The starting design is an antibody Fv that sits across strands, loops and a helix of the head decoration protein from Ilyobacter. None of the binders described here has been made or assayed, and all structures and binding effects are computed.

Target sequence: MGEVIKPDELFNGLQGVVVAGEIELPAGEWKRGTLLGKVNGAYNLLGATDYPASSVDCILADEITLAEAGKAVAYFSGEFNSEKLIVDPSIEISDVVDHARKLQIFIG

Starting design: VH: EVQLVESGGGLVQPGGSLRLSCAASGFTFSDHLMNWVRQAPGKGLEWVGFILSKSFGGTTEYSTSVKGRFTISRDNSKNTLYLQMNSLRAEDTAVYYCAREIVTEGEAFWGQGTLVTVSS VL: DIQMTQSPSSLSASVGDRVTITCRASSSILSLHWYQQKPGKAPKLLIYDISKLQSGVPSRFSGSGSGTDYTLTISSLQPEDFATYYCQQNYRAPRTFGQGTKLEIK

Backbone model:
Amino acid sequence: MGEVIKPDELFNGLQGVVVAGEIELPAGEWKRGTLLGKVNGAYNLLGATDYPASSVDCILADEITLAEAGKAVAYFSGEFNSEKLIVDPSIEISDVVDHARKLQIFIG
Amino acid sequence: EVQLVESGGGLVQPGGSLRLSCAASGFTFSDHLMNWVRQAPGKGLEWVGFILSKSFGGTTEYSTSVKGRFTISRDNSKNTLYLQMNSLRAEDTAVYYCAREIVTEGEAFWGQGTLVTVSS
Amino acid sequence: DIQMTQSPSSLSASVGDRVTITCRASSSILSLHWYQQKPGKAPKLLIYDISKLQSGVPSRFSGSGSGTDYTLTISSLQPEDFATYYCQQNYRAPRTFGQGTKLEIK
């Protein structure tokens, strides 16, 4: 459930045009601000097995719990606060920045 | 009132260099992502590259046609965007526009352009 | 790079006509802008983010589309609408433009 009343801390500074779309995620508990990789058309936590930092594709827009694979909303561009983004512990946000910039996902 | 004014265009020989400037006013320049876009005479628009705002370290991205030859920079204390063009080719002949990135509510601001002609 | 292909490259139309210009992306995109450009002038933003009308742009302009196929529609053409129109995908860098559609008076 995001902090509906609070300022949206996921975004950083002036908001440019934010591009959103639907993706399919595996079953699991997924938090808003999770960086997602795309490998062979499938999304998962960035930094998880087979999802290196270079596979970054989007950011989960809303917290969601999926009993089975299902649809979720993700952001495909925008200006994001690095302190609110989530990756697998095996990688650092700093590993993602240059890859994400080519997608027009700006992390600061 | 937002204004963007390009300058520094002119005639240059192939292999030469030229530096364009874009003077910004009427907004907090350092907070904005800035673009260069060009248009060859009688042709369509081509995105050249962008530079991120101060908050994102001012890093840059370029089109493949200019990468390695052109460098975008900014001086936030002077509210000025720059385009350094090296190893110029005839196909770089164009009007060069600076443009402020579209923000929430869709306001786009473009300069009037400055002409660069690359010819012997 | 994502290539943008506009159709038609040019067309002639009369005042009052309904005009549709299409833009096709080489792969699926989520963001696209439409610009109008008159000779000797900088481009003017009409539609941003597929369907959002820029402030001060007449409501006869509209945008729609998804996936790879996008349209700009002018519902009743006016004399001031004769110009060249460009789409631009703003989903992935490089932020590629279509080649343009020249709209001329018949």

Numbering is sequential along each chain and follows no antibody scheme; binder residues are marked VH or VL. CDR-H1 and CDR-H2 gather around target F106, on a strand, while CDR-L3 meets the target's helical K102 and L103 and the following Q104. CDR-H3, CDR-L1 and CDR-L2 cover the target loop bearing Q15, V17 and V19. Each design derives from the parent sequence, the best so far, which is initially the starting design.

Design 1 makes two VL replacements, D to E at position 49 and N to S at position 90. VL D49 rests against target V17, and VL N90 hydrogen-bonds through its backbone to target Q104. Carrying both, the binder is predicted to bind worse than the parent sequence. No reliable pose emerges, so neither the longer acid nor the shorter polar side chain can be singled out.

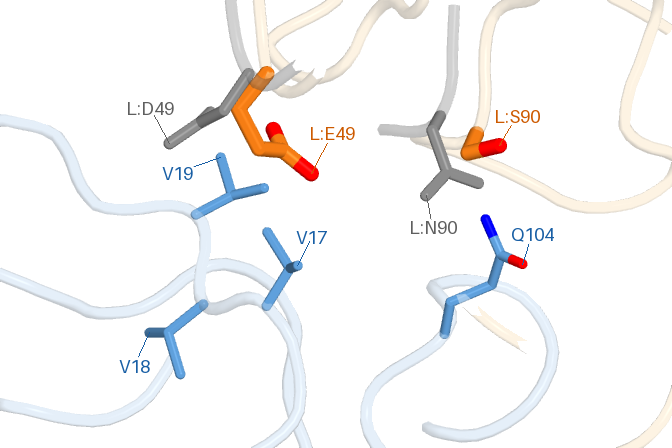
D to E at VL position 49 and N to S at VL position 90, with old side chains gray, new ones orange, and target V17, V19 and Q104 blue. In every panel, a dashed line is a polar contact in that particular model; only those that persist from model to model count as bonds in the text.

Design 2 combines H to Y at VH position 32, T to S at VH position 104 and R to N at VL position 95. The histidine grazes target L14, the threonine hydrogen-bonds to the backbone of target Q15, and the arginine lies against target Q104 and hydrogen-bonds to it. Predicted affinity decreases relative to the parent sequence. The new contacts are uncertain, but asparagine may be too short to reach Q104.

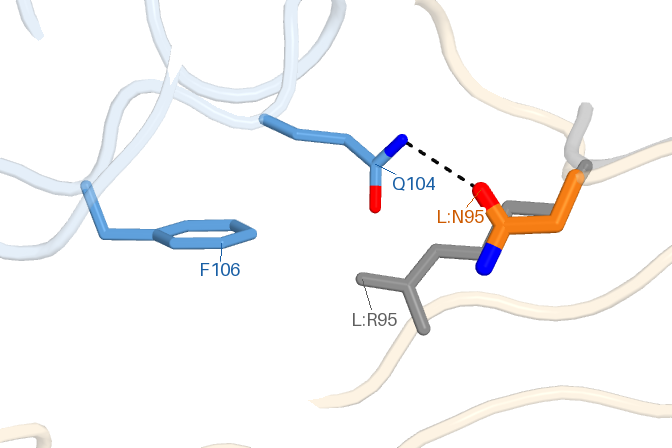
R to N at VL position 95, with target Q104 and F106.

Design 3 changes R to W at VL position 92. The arginine forms a salt bridge with target D57, leans on target L103 and hydrogen-bonds to its backbone. Put simply, the replacement is expected to make the binder stick less tightly. Its placement is unresolved, though a rigid, neutral indole cannot supply the charge pairing, which may explain the loss.

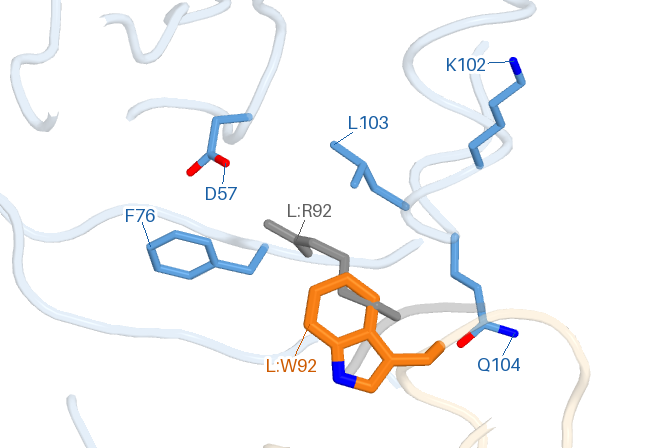
R to W at VL position 92, with target D57 and L103.

Design 4 joins H to Y at VH position 32, G to D at VH position 106 and R to N at VL position 95. The histidine brushes target L14, the glycine has no stable target contact, and the arginine bonds to target Q104. With these replacements, modelled binding is worse than for the parent sequence. There is no dependable pose, and the two replacements shared with design 2 are suspects without either being isolated.

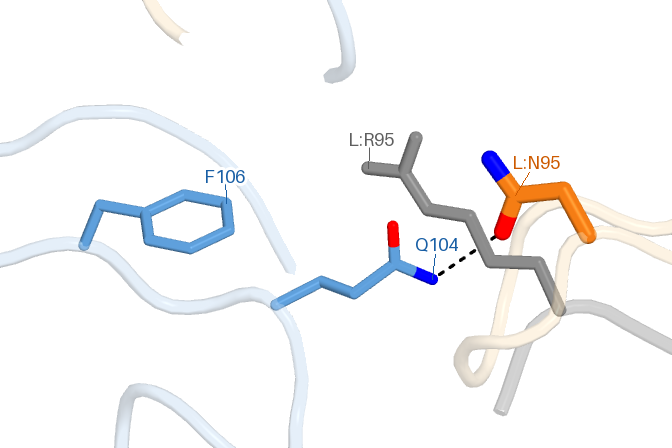
R to N at VL position 95, beside target Q104 and F106.

Design 5 changes F to G at VH position 56, where the CDR-H2 ring nestles against target N12, E79, F106, I107 and G108. Computed affinity falls below that of the parent sequence. The complex cannot be modelled with confidence, but glycine probably leaves this surface uncovered and makes the loop more flexible.

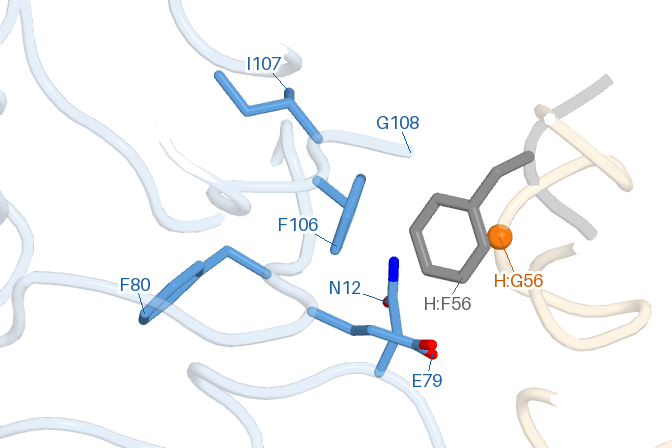
F to G at VH position 56, with target N12, E79 and F106 to G108.

Design 6 changes F to Y at VH position 56, adding a hydroxyl to the same ring beside target E79 and F106. The binder is predicted to hold the target less tightly. No trustworthy contacts are available; the site may lack room or a bonding partner for the hydroxyl, so that an aromatic ring alone is insufficient.

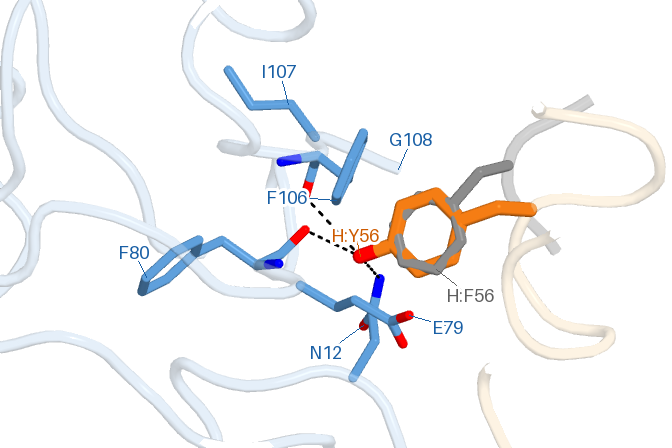
F to Y at VH position 56, with target N12, E79 and F106 to G108.

Design 7 brings together D to L at VH position 31, L to M at VL position 30 and R to Y at VL position 95. The aspartate skims target L14, the leucine lies on target V19 and F76, and the arginine bonds to target Q104. Carrying all three, the binder is expected to bind worse than the parent sequence. Its pose is unsettled, leaving a lost Q104 bond or a poorer hydrophobic fit as possible causes.

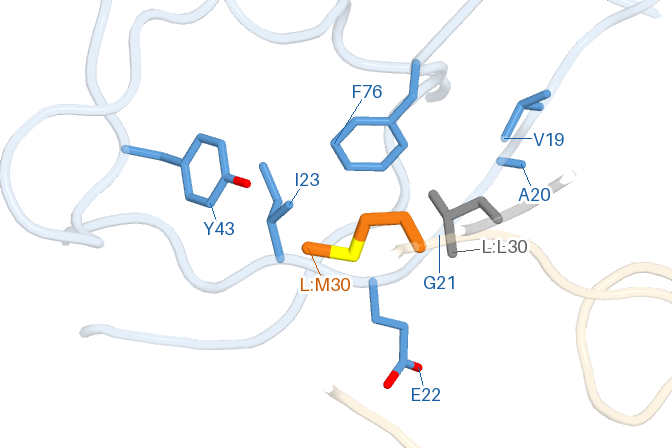
L to M at VL position 30, with target V19 and F76.

Design 8 pairs T to S at VH position 104 with A to S at VL position 93. The old residues make backbone-to-backbone hydrogen bonds with target Q15 and K102, respectively. Predicted affinity increases, and this design becomes the parent sequence. Both serines keep those bonds, and VL S93 also presses against K102, although target Q104 loses its bond to VL N90 and its packing with VL R95. The added K102 contact may help, but the two replacements are not separated.

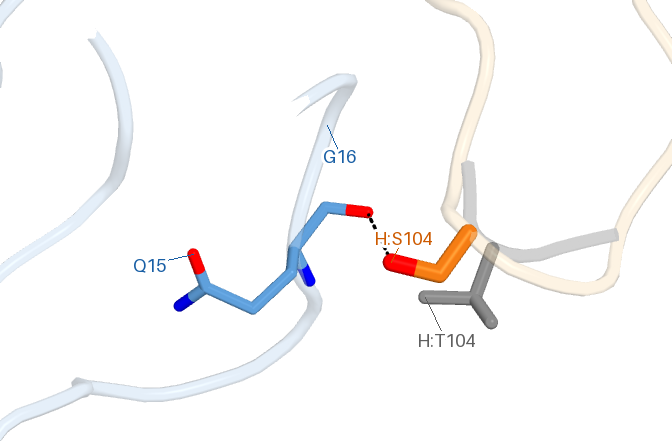
T to S at VH position 104, with target Q15 and G16.

Design 9 comprises H to M at VH position 32, F to S at VH position 50 and S to E at VL position 93. In the parent sequence these residues sit against target L14, F106 and K102, respectively. Together the replacements are predicted to make the binder stick far less tightly. No clear pose results. Removing a ring from beside F106 plausibly costs more than glutamate could gain near the lysine.

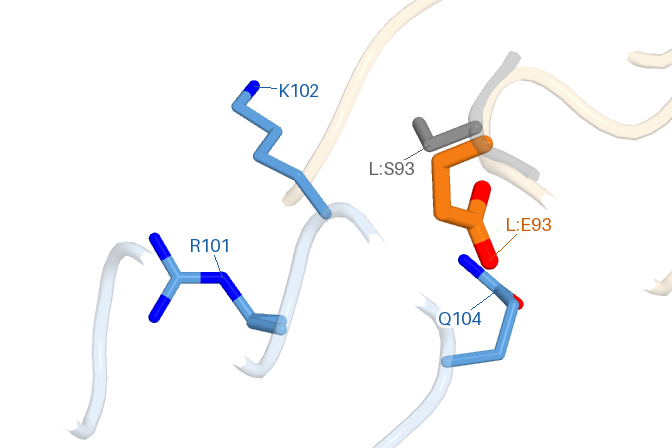
S to E at VL position 93, laid onto the parent's pose with target R101, K102 and Q104.

Design 10 alters VH with L to P at position 33 and I to T at position 102. The leucine contacts target F106, and the isoleucine target V17. With this pair, the binder is modelled as binding far worse than the parent sequence. The new geometry is uncertain, but proline may distort CDR-H1, while threonine offers valine a smaller, more polar partner.

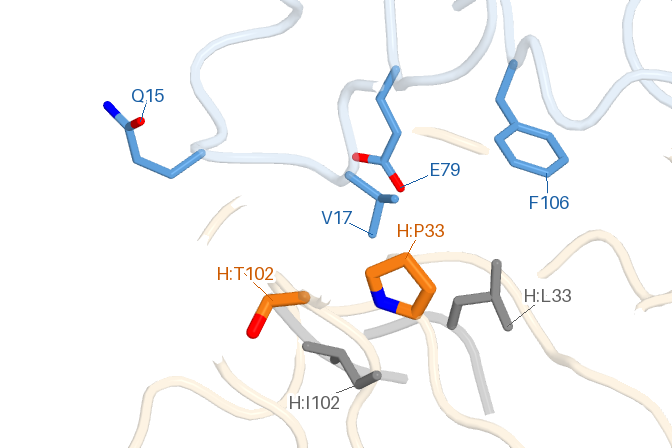
L to P at VH position 33 and I to T at VH position 102, with target V17 and F106.

Design 11 has D to V at VH position 31, F to V at VH position 56 and R to F at VL position 92. The aspartate rests on target L14, the phenylalanine on the patch around target F106, and the arginine on target L103. Computed affinity drops steeply from that of the parent sequence. No firm pose is found, but two of these positions have already fared poorly when replaced alone, and valine probably cannot span the ring's site.

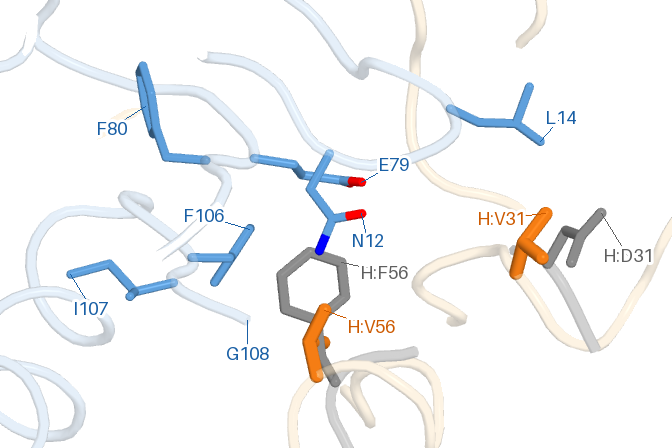
D to V at VH position 31 and F to V at VH position 56, laid onto the parent's pose with target L14, E79 and F106.

Design 12 introduces F to Y at VH position 50, S to I at VH position 55 and D to H at VL position 49. The phenylalanine touches target F106, the serine has no lasting target contact, and the aspartate touches target V17. In short, the binder is expected to stick more tightly, and all three replacements enter the parent sequence. VH Y50 keeps F106 and hydrogen-bonds to target Q104, while VH I55 lightly brushes target N12, G13 and G108. VL H49 stays on V17, which gains contact with VL Y48 and loses it with VH I102. A largely neutral ring may suit that valine better than a carboxylate does, though individual contributions are unknown.

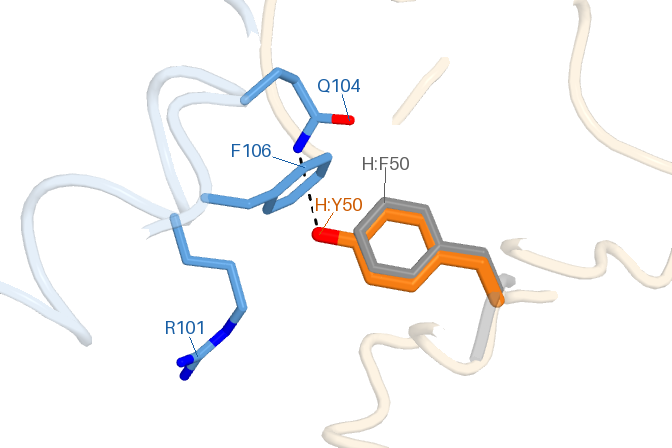
F to Y at VH position 50, with target R101, Q104 and F106.

Design 13 changes L to F at VH position 52, another residue lying against target F106. Carrying this replacement, the binder is predicted to bind far worse than the parent sequence. It has no reliable placement, and the likely reason is that a larger, stiffer side chain overcrowds the cluster around F106.

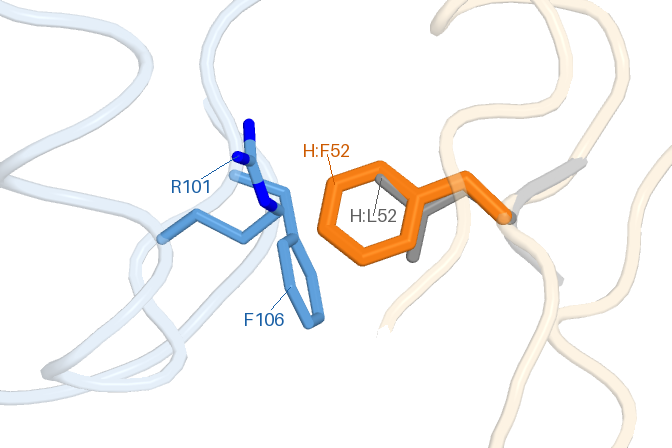
L to F at VH position 52, laid onto the parent's pose with target R101 and F106.

Design 14 modifies VH with D to F at position 31 and F to N at position 56. The old residues cover target L14 and the patch around target F106, respectively. Modelled affinity decreases sharply against the parent sequence. The contacts cannot be assigned, but a small polar amide is probably a poor substitute for VH F56, consistent with the earlier replacements there.

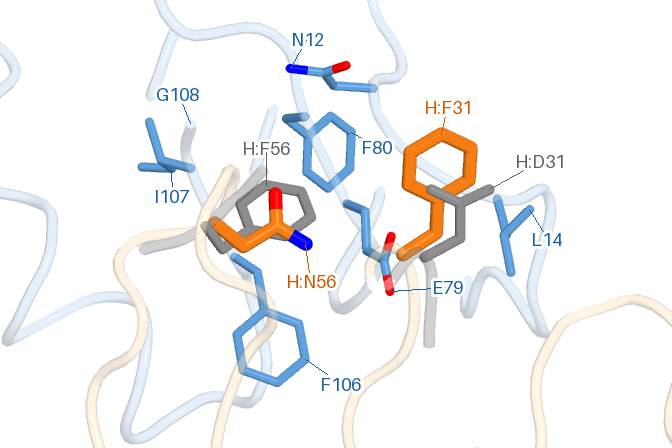
D to F at VH position 31 and F to N at VH position 56, laid onto the parent's pose with target L14, E79 and F106.

Design 15 modifies VL with Y to A at position 91 and R to E at position 95. The tyrosine makes glancing contact with target V19, F76, L103 and Q104, and the arginine hydrogen-bonds to Q104. The pair is predicted to loosen the binder's hold greatly. With the pose in doubt, plausible causes are a lost hydrogen-bond donor and a gap where the ring supports CDR-L3.

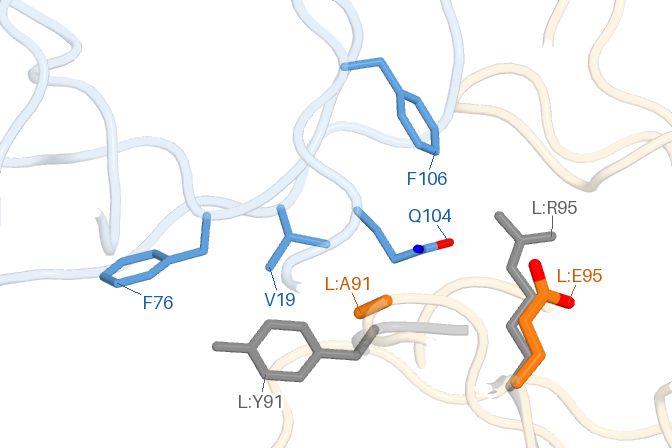
Y to A at VL position 91 and R to E at VL position 95, laid onto the parent's pose with target V19, F76 and Q104.

Design 16 changes Y to F at VH position 50, where the tyrosine contacts target F106 and hydrogen-bonds to target Q104. With phenylalanine restored, the binder is computed to bind better than the parent sequence and takes its place. The ring gives up the bond and lies against target R101 and F106, while VL Y48 leaves target V17. Burying the hydroxyl may cost more than its bond repays. The gain in design 12 therefore appears to come from VH I55, VL H49 or both.

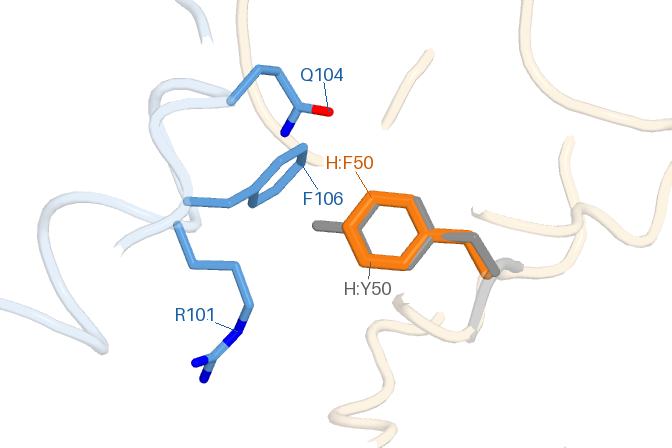
Y to F at VH position 50, with target R101, Q104 and F106.

Design 17 changes S to L at VL position 93, where the serine touches target K102 and shares a backbone hydrogen bond with it. Put simply, leucine is predicted to make the binder stick more tightly, and it is retained. It preserves both interactions and also reaches target Q104. VL N90 regains its backbone bond to Q104, while VH F50 loses contact with target R101. The larger nonpolar side chain probably fits against the methylene groups of the lysine and glutamine.

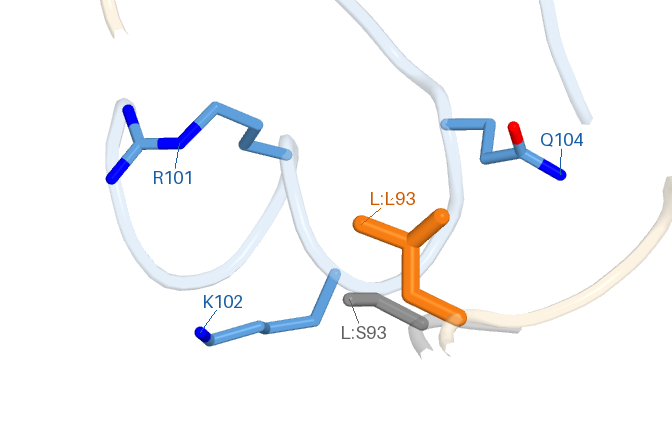
S to L at VL position 93, with target R101, K102 and Q104.

Design 17 is the best overall, with a confidently modelled interface and predicted binding far better than at the start. Its net replacements are S to I at position 55 and T to S at position 104 in VH, and D to H at position 49 and A to L at position 93 in VL.

Final design: VH: EVQLVESGGGLVQPGGSLRLSCAASGFTFSDHLMNWVRQAPGKGLEWVGFILSKIFGGTTEYSTSVKGRFTISRDNSKNTLYLQMNSLRAEDTAVYYCAREIVSEGEAFWGQGTLVTVSS VL: DIQMTQSPSSLSASVGDRVTITCRASSSILSLHWYQQKPGKAPKLLIYHISKLQSGVPSRFSGSGSGTDYTLTISSLQPEDFATYYCQQNYRLPRTFGQGTKLEIK

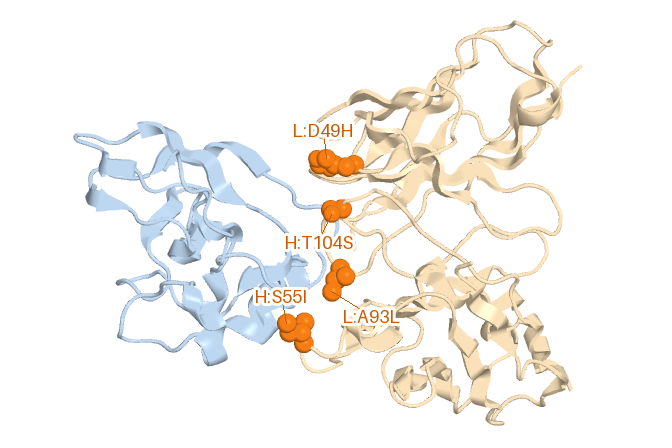
The whole final complex, with the target pale blue, the binder pale orange and side chains that differ from the start as orange spheres.

The predictions favor a closely fitted hydrophobic cluster around target F106, built from VH L33, F50, L52 and F56. Single replacements give the clearest evidence here: phenylalanine is preferred to tyrosine at VH positions 50 and 56, and leucine to phenylalanine at VH position 52.

Around the target helix, they favor nonpolar contact from VL L93 alongside complementary polar groups. VL R92 pairs with target D57, VL R95 hydrogen-bonds to target Q104, and the unvaried framework residue VH E61 forms salt bridges with target R101 and K102. Along the target loops, the favored design places VL L30 on V19 and F76, VL H49 on V17 and V19, and VH S104 in a backbone bond with Q15, although these positions were varied only in combination.

The predictions argue against shrinking VH F56, adding bulk or hydroxyls to the F106 cluster, and exchanging VL R92 for an aromatic residue. Less certainly, since other replacements always accompany the change, they also argue against giving up VL R95.